# Nanobody mutants against a YlxR domain-containing protein

The target is a YlxR domain-containing protein from *Pseudoramibacter alactolyticus*.

Target sequence: MMKKIPMRTCIACKEKQPKKDLIRIVYNETEGLTYDLTGKKNGRGAYICRNLQCLDKLKKETLQSALKQSISNEAFDQLIVALRKEIQPM

Starting nanobody, numbered sequentially rather than by an antibody scheme: QVQLQESGGGLVQPGGSLRLSCAASGSITRFVAMGWYRQTPGNQRELVATIMRHDVTIYADSLKGRFTISRENAENTVYLQMNSLKPEDTAIYYCKYEELDYSGNGLDYWGQGTQVTVSS

The two are predicted to dock like this:
């Protein structure tokens, strides 16, 4: 029984999850490094689980490898702050 | 659907300041992000600053704290305070508004652009 549920691998824990349970991280020249709630942003995407455990495990070098893009410490730190707020309830 | 009105651009000397504003109006659904991009001739638009849900801000690395983005939620307006302006900041600045429609699809809207010129 085959199901058409889009699956992606979390770059932190390396487990496959339904795409809807992941946050897409993208880099492109127009927007820089950001996360993508729309699914429409241009560029290579990487996915991370919507939980703090995976976020806390994420290393800059892992993300650079997944996106094939050099990432500054500042851009990475900004992304981590943004993702933490998106994951946590207000 | 969503219309964006930018203002606040102009001519300023190096070291000066400008404040850009962008007001969103029309049929607004689910806010995702709103921010500023800039473009020089022959180059792609590049991020300046964006403010996302939960007041999360993202800035281009090259700005190093010279620019501050803020949002007036009641009026769907964002502001870009630009301090210590340099000739390299000369560009057309575009407001971008990102939202999700009722089906969850991403929608992007761009303003017409406002010129910022930094020269002696």
């Amino acid at each position: 029984m085959m199901k058409k549920i889009p699956m992606r691998t979390c770059i932190a824990c390396k487990e496959k999850q339904p795409k809807k349970d992941l946050i897409r991280i993208v880099y492109n020249e127009t927007e820089g490094l950001t996360y993508d709630l729309t699914g429409k942003k241009n560029g290579r995407g990487a996915y991370i689980c919507r939980n703090l455990q995976c976020l806390d495990k994420l290393k800059k070098e892992t993300l650079q490898s997944a996106l094939k893009q050099s990432i500054s410490n500042e851009a990475f730190d900004q992304l981590i702050v943004a993702l933490r707020k998106e994951i946590q309830p207000m | 659907q969503v219309q964006l009105q930018e203002s606040g651009g102009g001519l300023v000397q190096p070291g000066g300041s400008l404040r850009l504003s962008c007001a969103a109006s029309g049929s607004i659904t689910r806010f995702v992000a709103m921010g500023w991009y800039r473009q020089t001739p022959g180059n792609q638009r590049e991020l300046v600053a964006t403010i996302m849900r939960h007041d999360v801000t993202i800035y281009a690395d090259s700005l190093k704290g010279r620019f501050t983005i803020s949002r007036e939620n009641a009026e769907n307006t964002v502001y870009l305070q630009m301090n210590s302006l340099k000739p390299e900041d000369t560009a057309i600045y575009y407001c971008k508004y990102e939202e999700l429609d009722y089906s969850g699809n991403g929608l992007d809207y761009w303003g017409q652009g406002t010129q910022v010129t930094v020269s002696s």

All structures and binding effects here are computed, and confirming them would take experiments.

## 1. What does H54→N do in CDR2?

The binder's H54 only grazes target residues K85, E86 and M90. With asparagine in its place, the mutant ranks lower, and the starting design remains the running best. No reliable binding pose emerges. Such light contacts explain little, though the histidine ring may offer useful surface that a smaller amide lacks.

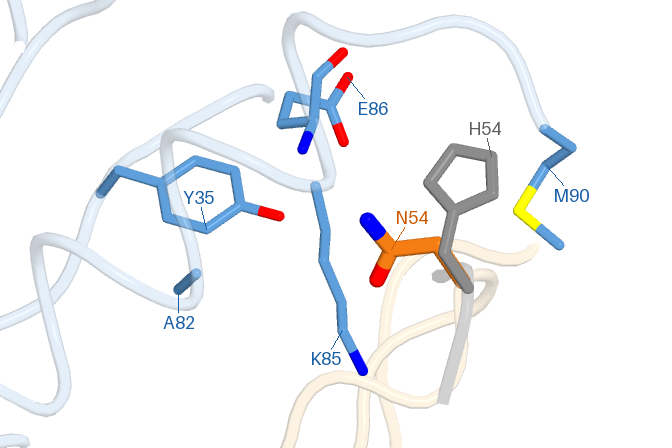
H54→N, overlaid on the earlier pose near target K85, E86 and M90, with the old side chain gray, the new one orange and target residues blue. In every panel, a dashed line is a polar contact in that particular model; a bond that most other predictions lack is treated as absent in the text.

## 2. How does I58→L fare?

In CDR2, the binder's I58 rests against T34 on a target strand. Leucine makes predicted binding much stronger, and this mutant becomes the running best.

L58 keeps T34 and also reaches Q78 on a target helix. Leucine branches one carbon farther from the backbone than isoleucine, which probably helps it span strand and helix. Elsewhere, binder D61 is no longer close to the like-charged target E74, although binder R53 now approaches the like-charged target R50.

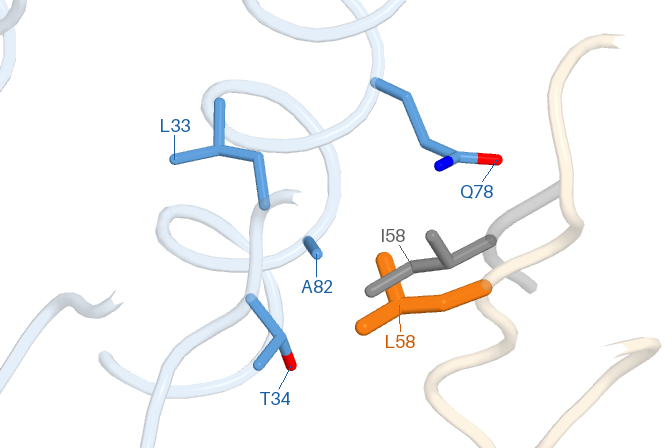
I58→L beside target L33, T34, Q78 and A82.

## 3. What follows from V56→I?

The binder's V56, also in CDR2, sits against the target's strand residue Y35 and helix residues A82 and K85. The mutant ranks far below the running best. I56 retains A82 and K85 but loses Y35, and binder L100 comes away from target T38. One extra carbon may be enough to shift how the nanobody sits.

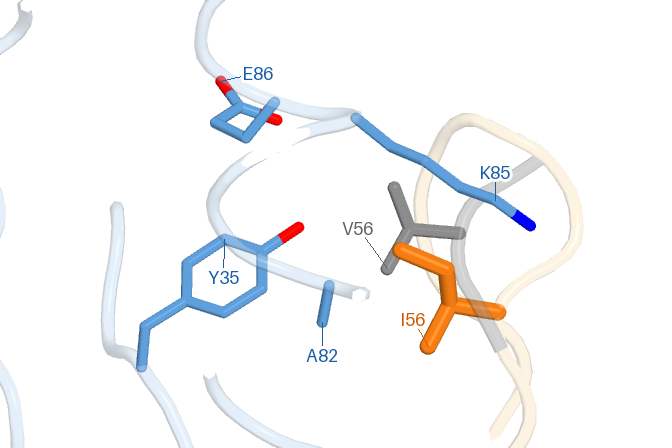
V56→I among target Y35, A82, K85 and E86.

## 4. What is the effect of V32→I in CDR1?

The binder's V32 lies against L37 and T38 in a target loop. The predicted effect of isoleucine is strongly negative. I32 touches only L37, binder L100 also loses T38, and binder D61 is again near the like-charged target E74. The longer side chain seems to hold the loop away from the binder, reducing contact despite its added bulk.

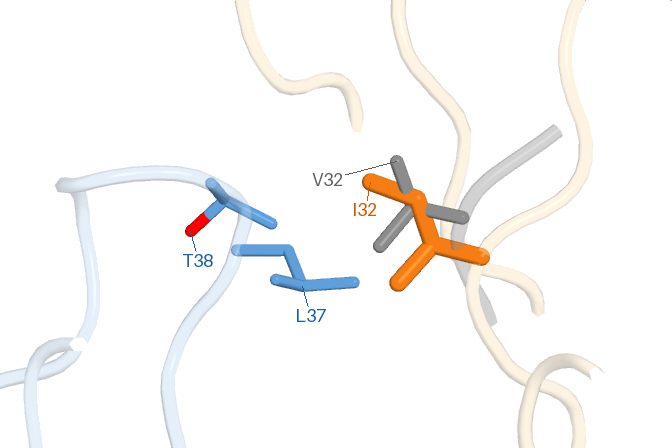
V32→I next to target L37 and T38.

## 5. How does V56→W compare with the running best?

This mutation puts a large aromatic side chain where the binder's valine meets target Y35, A82 and K85. Predicted binding is much weaker, and the complex has no dependable pose. Together with the isoleucine result, this suggests that the space between strand and helix fits valine with little to spare.

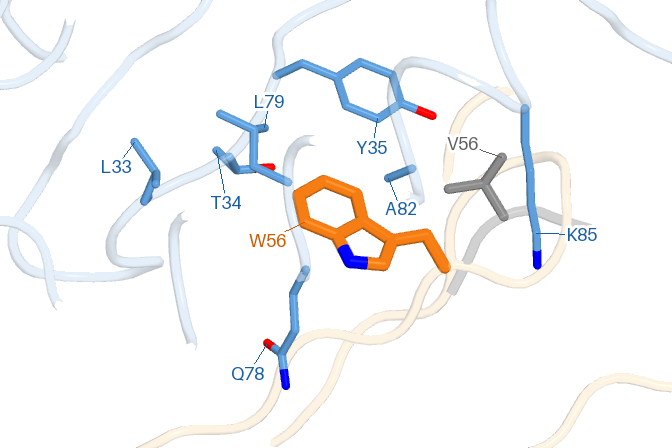
V56→W with target residues including Y35, Q78, A82 and K85.

## 6. What happens with E98→I in CDR3?

The binder's E98 forms a salt bridge with target K41, but also lies near the negative target E31. The isoleucine mutant ranks far lower, and its placement on the target is uncertain. A hydrocarbon side chain removes both the attraction and the repulsion, so the salt bridge is probably worth more than the nearby like charge costs.

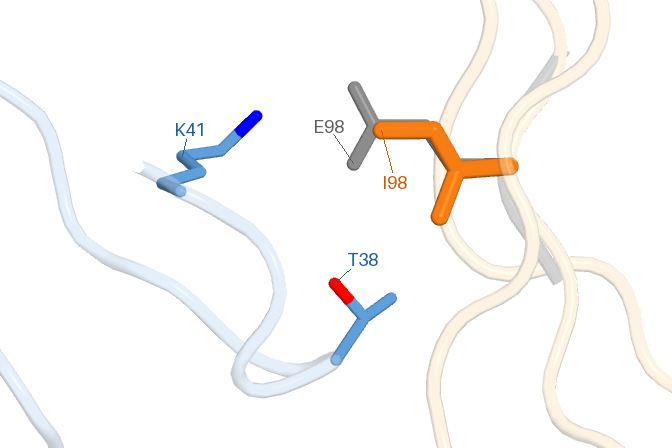
E98→I, overlaid on the earlier pose by target T38 and K41.

## 7. Where does M52→N rank?

In CDR2, the binder's M52 leans on target Y35. Asparagine puts the mutant well below the running best, without a trustworthy pose. Methionine's flexible, nonpolar chain can mold itself to an aromatic ring. A short amide likely covers it poorly and is costly to bury without hydrogen-bond partners.

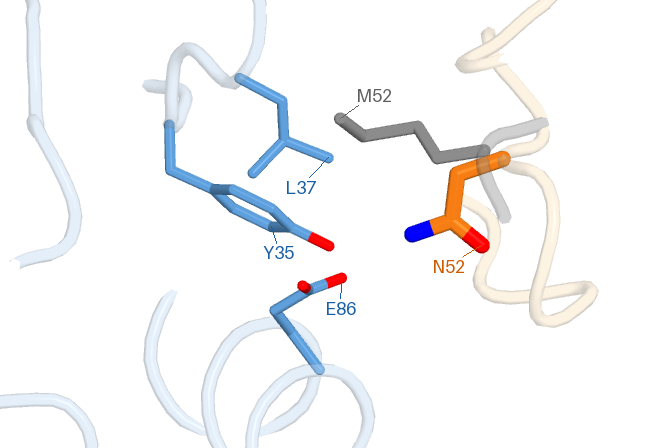
M52→N, overlaid on the earlier pose near target Y35, L37 and E86.

## 8. What does G106→T do in CDR3?

The binder's G106 just brushes the target loop at T38 and K40. Threonine has a large negative predicted effect, and no convincing pose is found. Glycine allows backbone angles that other residues resist, especially those branched next to the backbone, so threonine may distort CDR3.

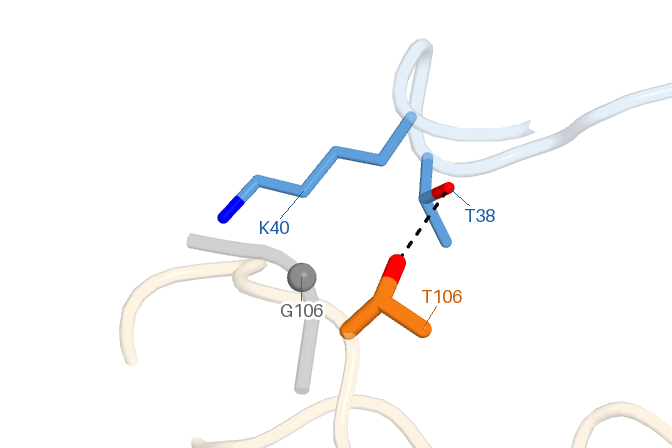
G106→T beside target T38 and K40.

## 9. What comes of R53→E?

The binder's R53, in CDR2, presses against target L37 and forms a salt bridge with E86, while lying near the positive R50. Reversing its charge makes predicted binding far weaker and leaves the pose unresolved. Glutamate might suit R50, but it would repel E86 and cover less of L37, which appear to be the more important partners.

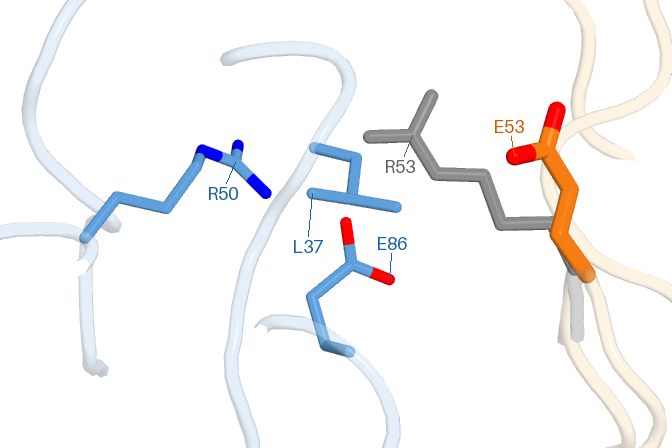
R53→E, overlaid on the earlier pose with target L37, R50 and E86.

## 10. How does L58→F fare?

The binder's L58 spans target T34 and Q78. With phenylalanine there, the mutant ranks much lower. F58 keeps both contacts and adds Y35, L79 and A82, so lost contact does not explain the result. The rigid ring may crowd the junction of strand and helix: touching more residues need not mean fitting better.

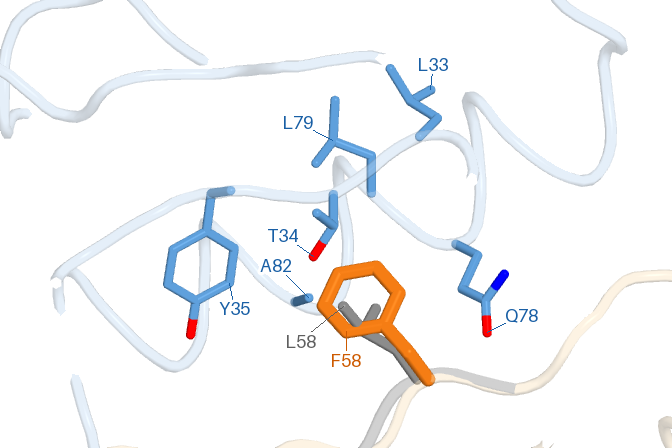
L58→F among target T34, Y35, Q78, L79 and A82.

## 11. What is the effect of G106→A?

Alanine adds a methyl group to the binder glycine that skims target T38 and K40. Predicted binding is weaker, though the drop is smaller than with threonine. A106 makes firmer contact with both residues, but binder V32 loses T38. Even a small side chain may alter CDR3 enough to trade away an existing contact.

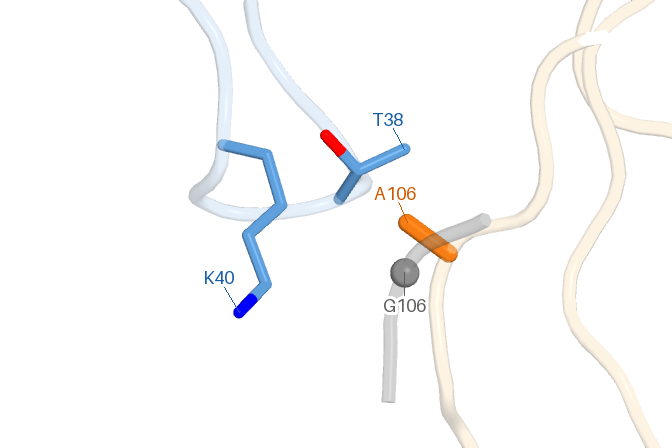
G106→A next to target T38 and K40.

## 12. What happens with Y59→F?

The binder's Y59, in CDR2, hydrogen-bonds to target Q78 through its backbone. Removing the tyrosine hydroxyl leaves the ranking about the same, and the mutation is not carried forward. F59 makes the same bond, consistent with a contact that has no need of the hydroxyl.

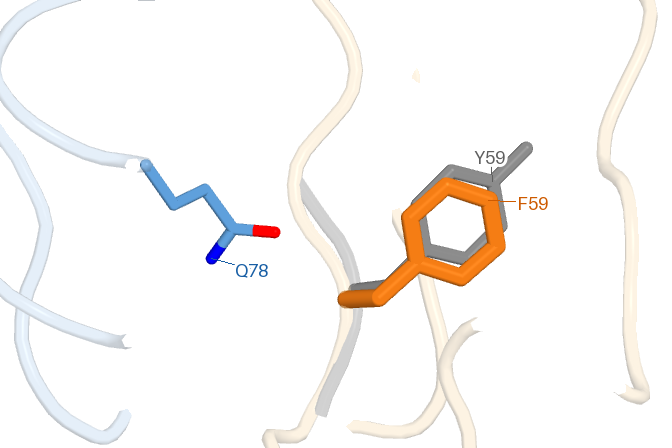
Y59→F with target Q78.

## 13. What does G104→D do in CDR3?

The binder's G104 has no lasting contact with the target. The predicted effect of aspartate is positive, and this mutant, which also carries I58→L, becomes the running best. D104 has no lasting contact either, so direct interactions do not account for the gain. It may steady CDR3, or add long-range attraction to the target's K40 and K41.

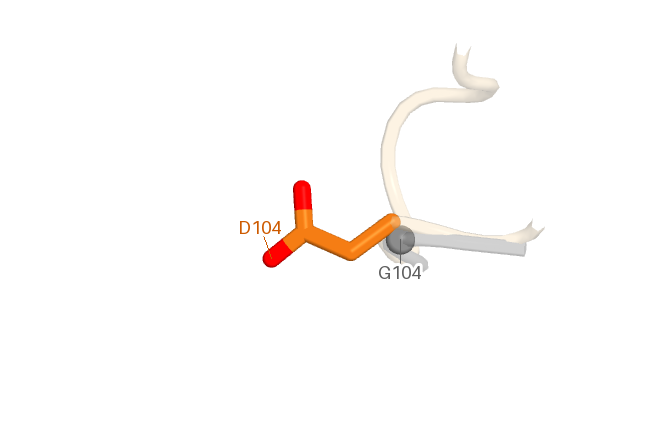
G104→D, with no target residue near enough to be drawn.

## 14. Where does G106→Y rank?

Here tyrosine replaces the binder glycine at the edge of target T38 and K40. The mutant ranks below the running best.

Y106 hydrogen-bonds to target D36 and the backbone of L37 and T38, and lies against D36, K40 and K41. Binder H54 gains contact with target K85, while binder S103 and D104 gain backbone hydrogen bonds to K40 and T38, respectively. However, binder V32 loses T38, and the framework loses hydrogen bonds from Y37 to target E31 and from R45 to the backbone of target T30.

The interface apparently rearranges at a net cost. Since tyrosine is less damaging than threonine, size alone cannot explain this position, and glycine's backbone freedom may be what matters.

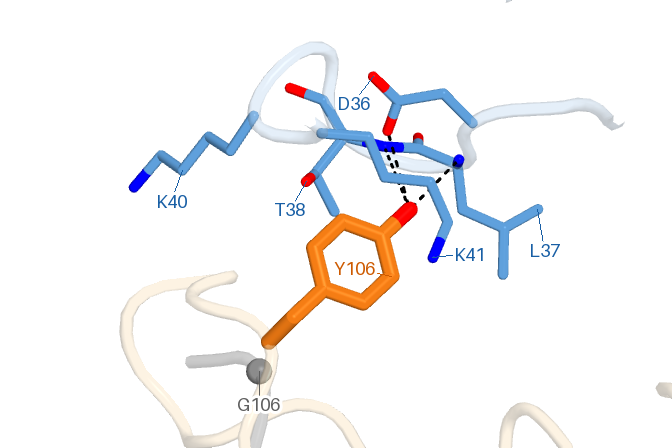
G106→Y near target D36, L37, T38, K40 and K41, with the old binder overlaid on the new pose.

## 15. What follows from L100→R?

In CDR3, the binder's L100 rests on target T38. Arginine makes predicted binding much weaker, and no pose can be assigned with confidence. The mutation probably sacrifices compact nonpolar packing while bringing positive charge toward a target loop that already carries K40 and K41.

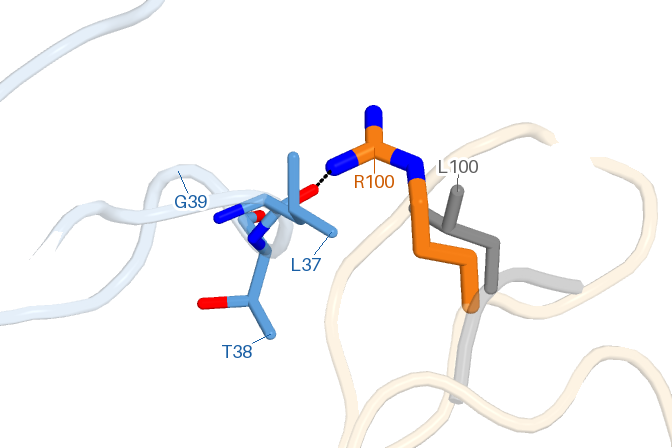
L100→R beside target L37, T38 and G39.

## 16. How does L58→Q compare with the running best?

Glutamine is a polar replacement of similar size for the binder leucine that contacts target T34 and Q78. Its predicted effect is strongly negative, with no reliable pose. Although both partners have polar tips, leucine likely packs against their carbon portions. Taken with isoleucine and phenylalanine, this suggests that both shape and nonpolar character count here.

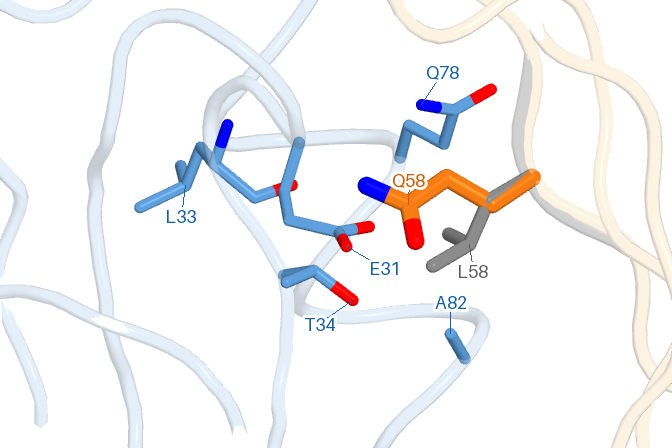
L58→Q, overlaid on the earlier pose near target T34, Q78 and A82.

## 17. What comes of R53→N?

This mutation puts a short, neutral side chain where the binder's arginine touches target L37, pairs with E86 and lies near R50. The mutant ranks far lower. N53 keeps no stable contact with the target. As with glutamate, relieving the repulsion from R50 does not seem to make up for losing arginine's reach and salt bridge.

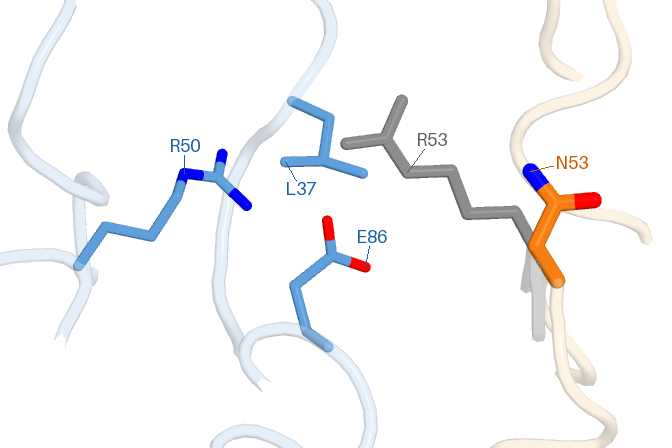
R53→N with target L37, R50 and E86.

## What does this target want from a binder?

The best design overall carries I58→L + G104→D. It ranks far higher than the starting nanobody, and its interface is predicted with confidence.

Final sequence: QVQLQESGGGLVQPGGSLRLSCAASGSITRFVAMGWYRQTPGNQRELVATIMRHDVTLYADSLKGRFTISRENAENTVYLQMNSLKPEDTAIYYCKYEELDYSDNGLDYWGQGTQVTVSS

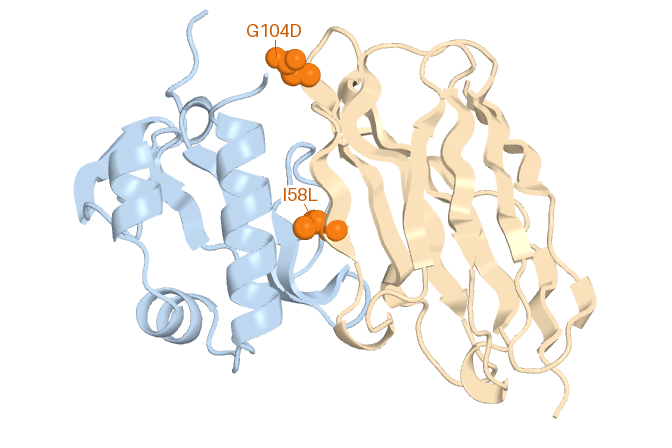
The final complex, with the target pale blue, the binder pale orange and the side chains from I58→L + G104→D as orange spheres.

The predictions favor closely fitted nonpolar side chains on the binder. Along the target's strand and helix, these are L58 against T34 and Q78, V56 against Y35, A82 and K85, and M52 against Y35 and nearby L37. At the target loop, they are V32 against L37 and T38, and L100 against T38.

They also favor keeping the binder's salt bridges from R53 to target E86 and from E98 to target K41, even with like charges nearby. Histidine is preferred to asparagine at binder position 54, where it meets target E86 and P89 in the final model. In CDR3, glycine ranks highest of the residues tried at 106, and aspartate outranks glycine at 104 without steady target contact.

Binder position 59 bonds to target Q78 through its backbone and accepts tyrosine or phenylalanine. Binder Y37, R45, L47 and K96 engage target T30 and E31, while binder D61 and D108 meet S72 and K40, respectively, but their side-chain preferences are untested.

The predictions argue against enlarging V32 or V56, putting an aromatic ring at 58, making M52, L58 or L100 polar, and giving up the salt bridges at 53 and 98. On this target, added contacts can rank lower when they come at the expense of the existing fit.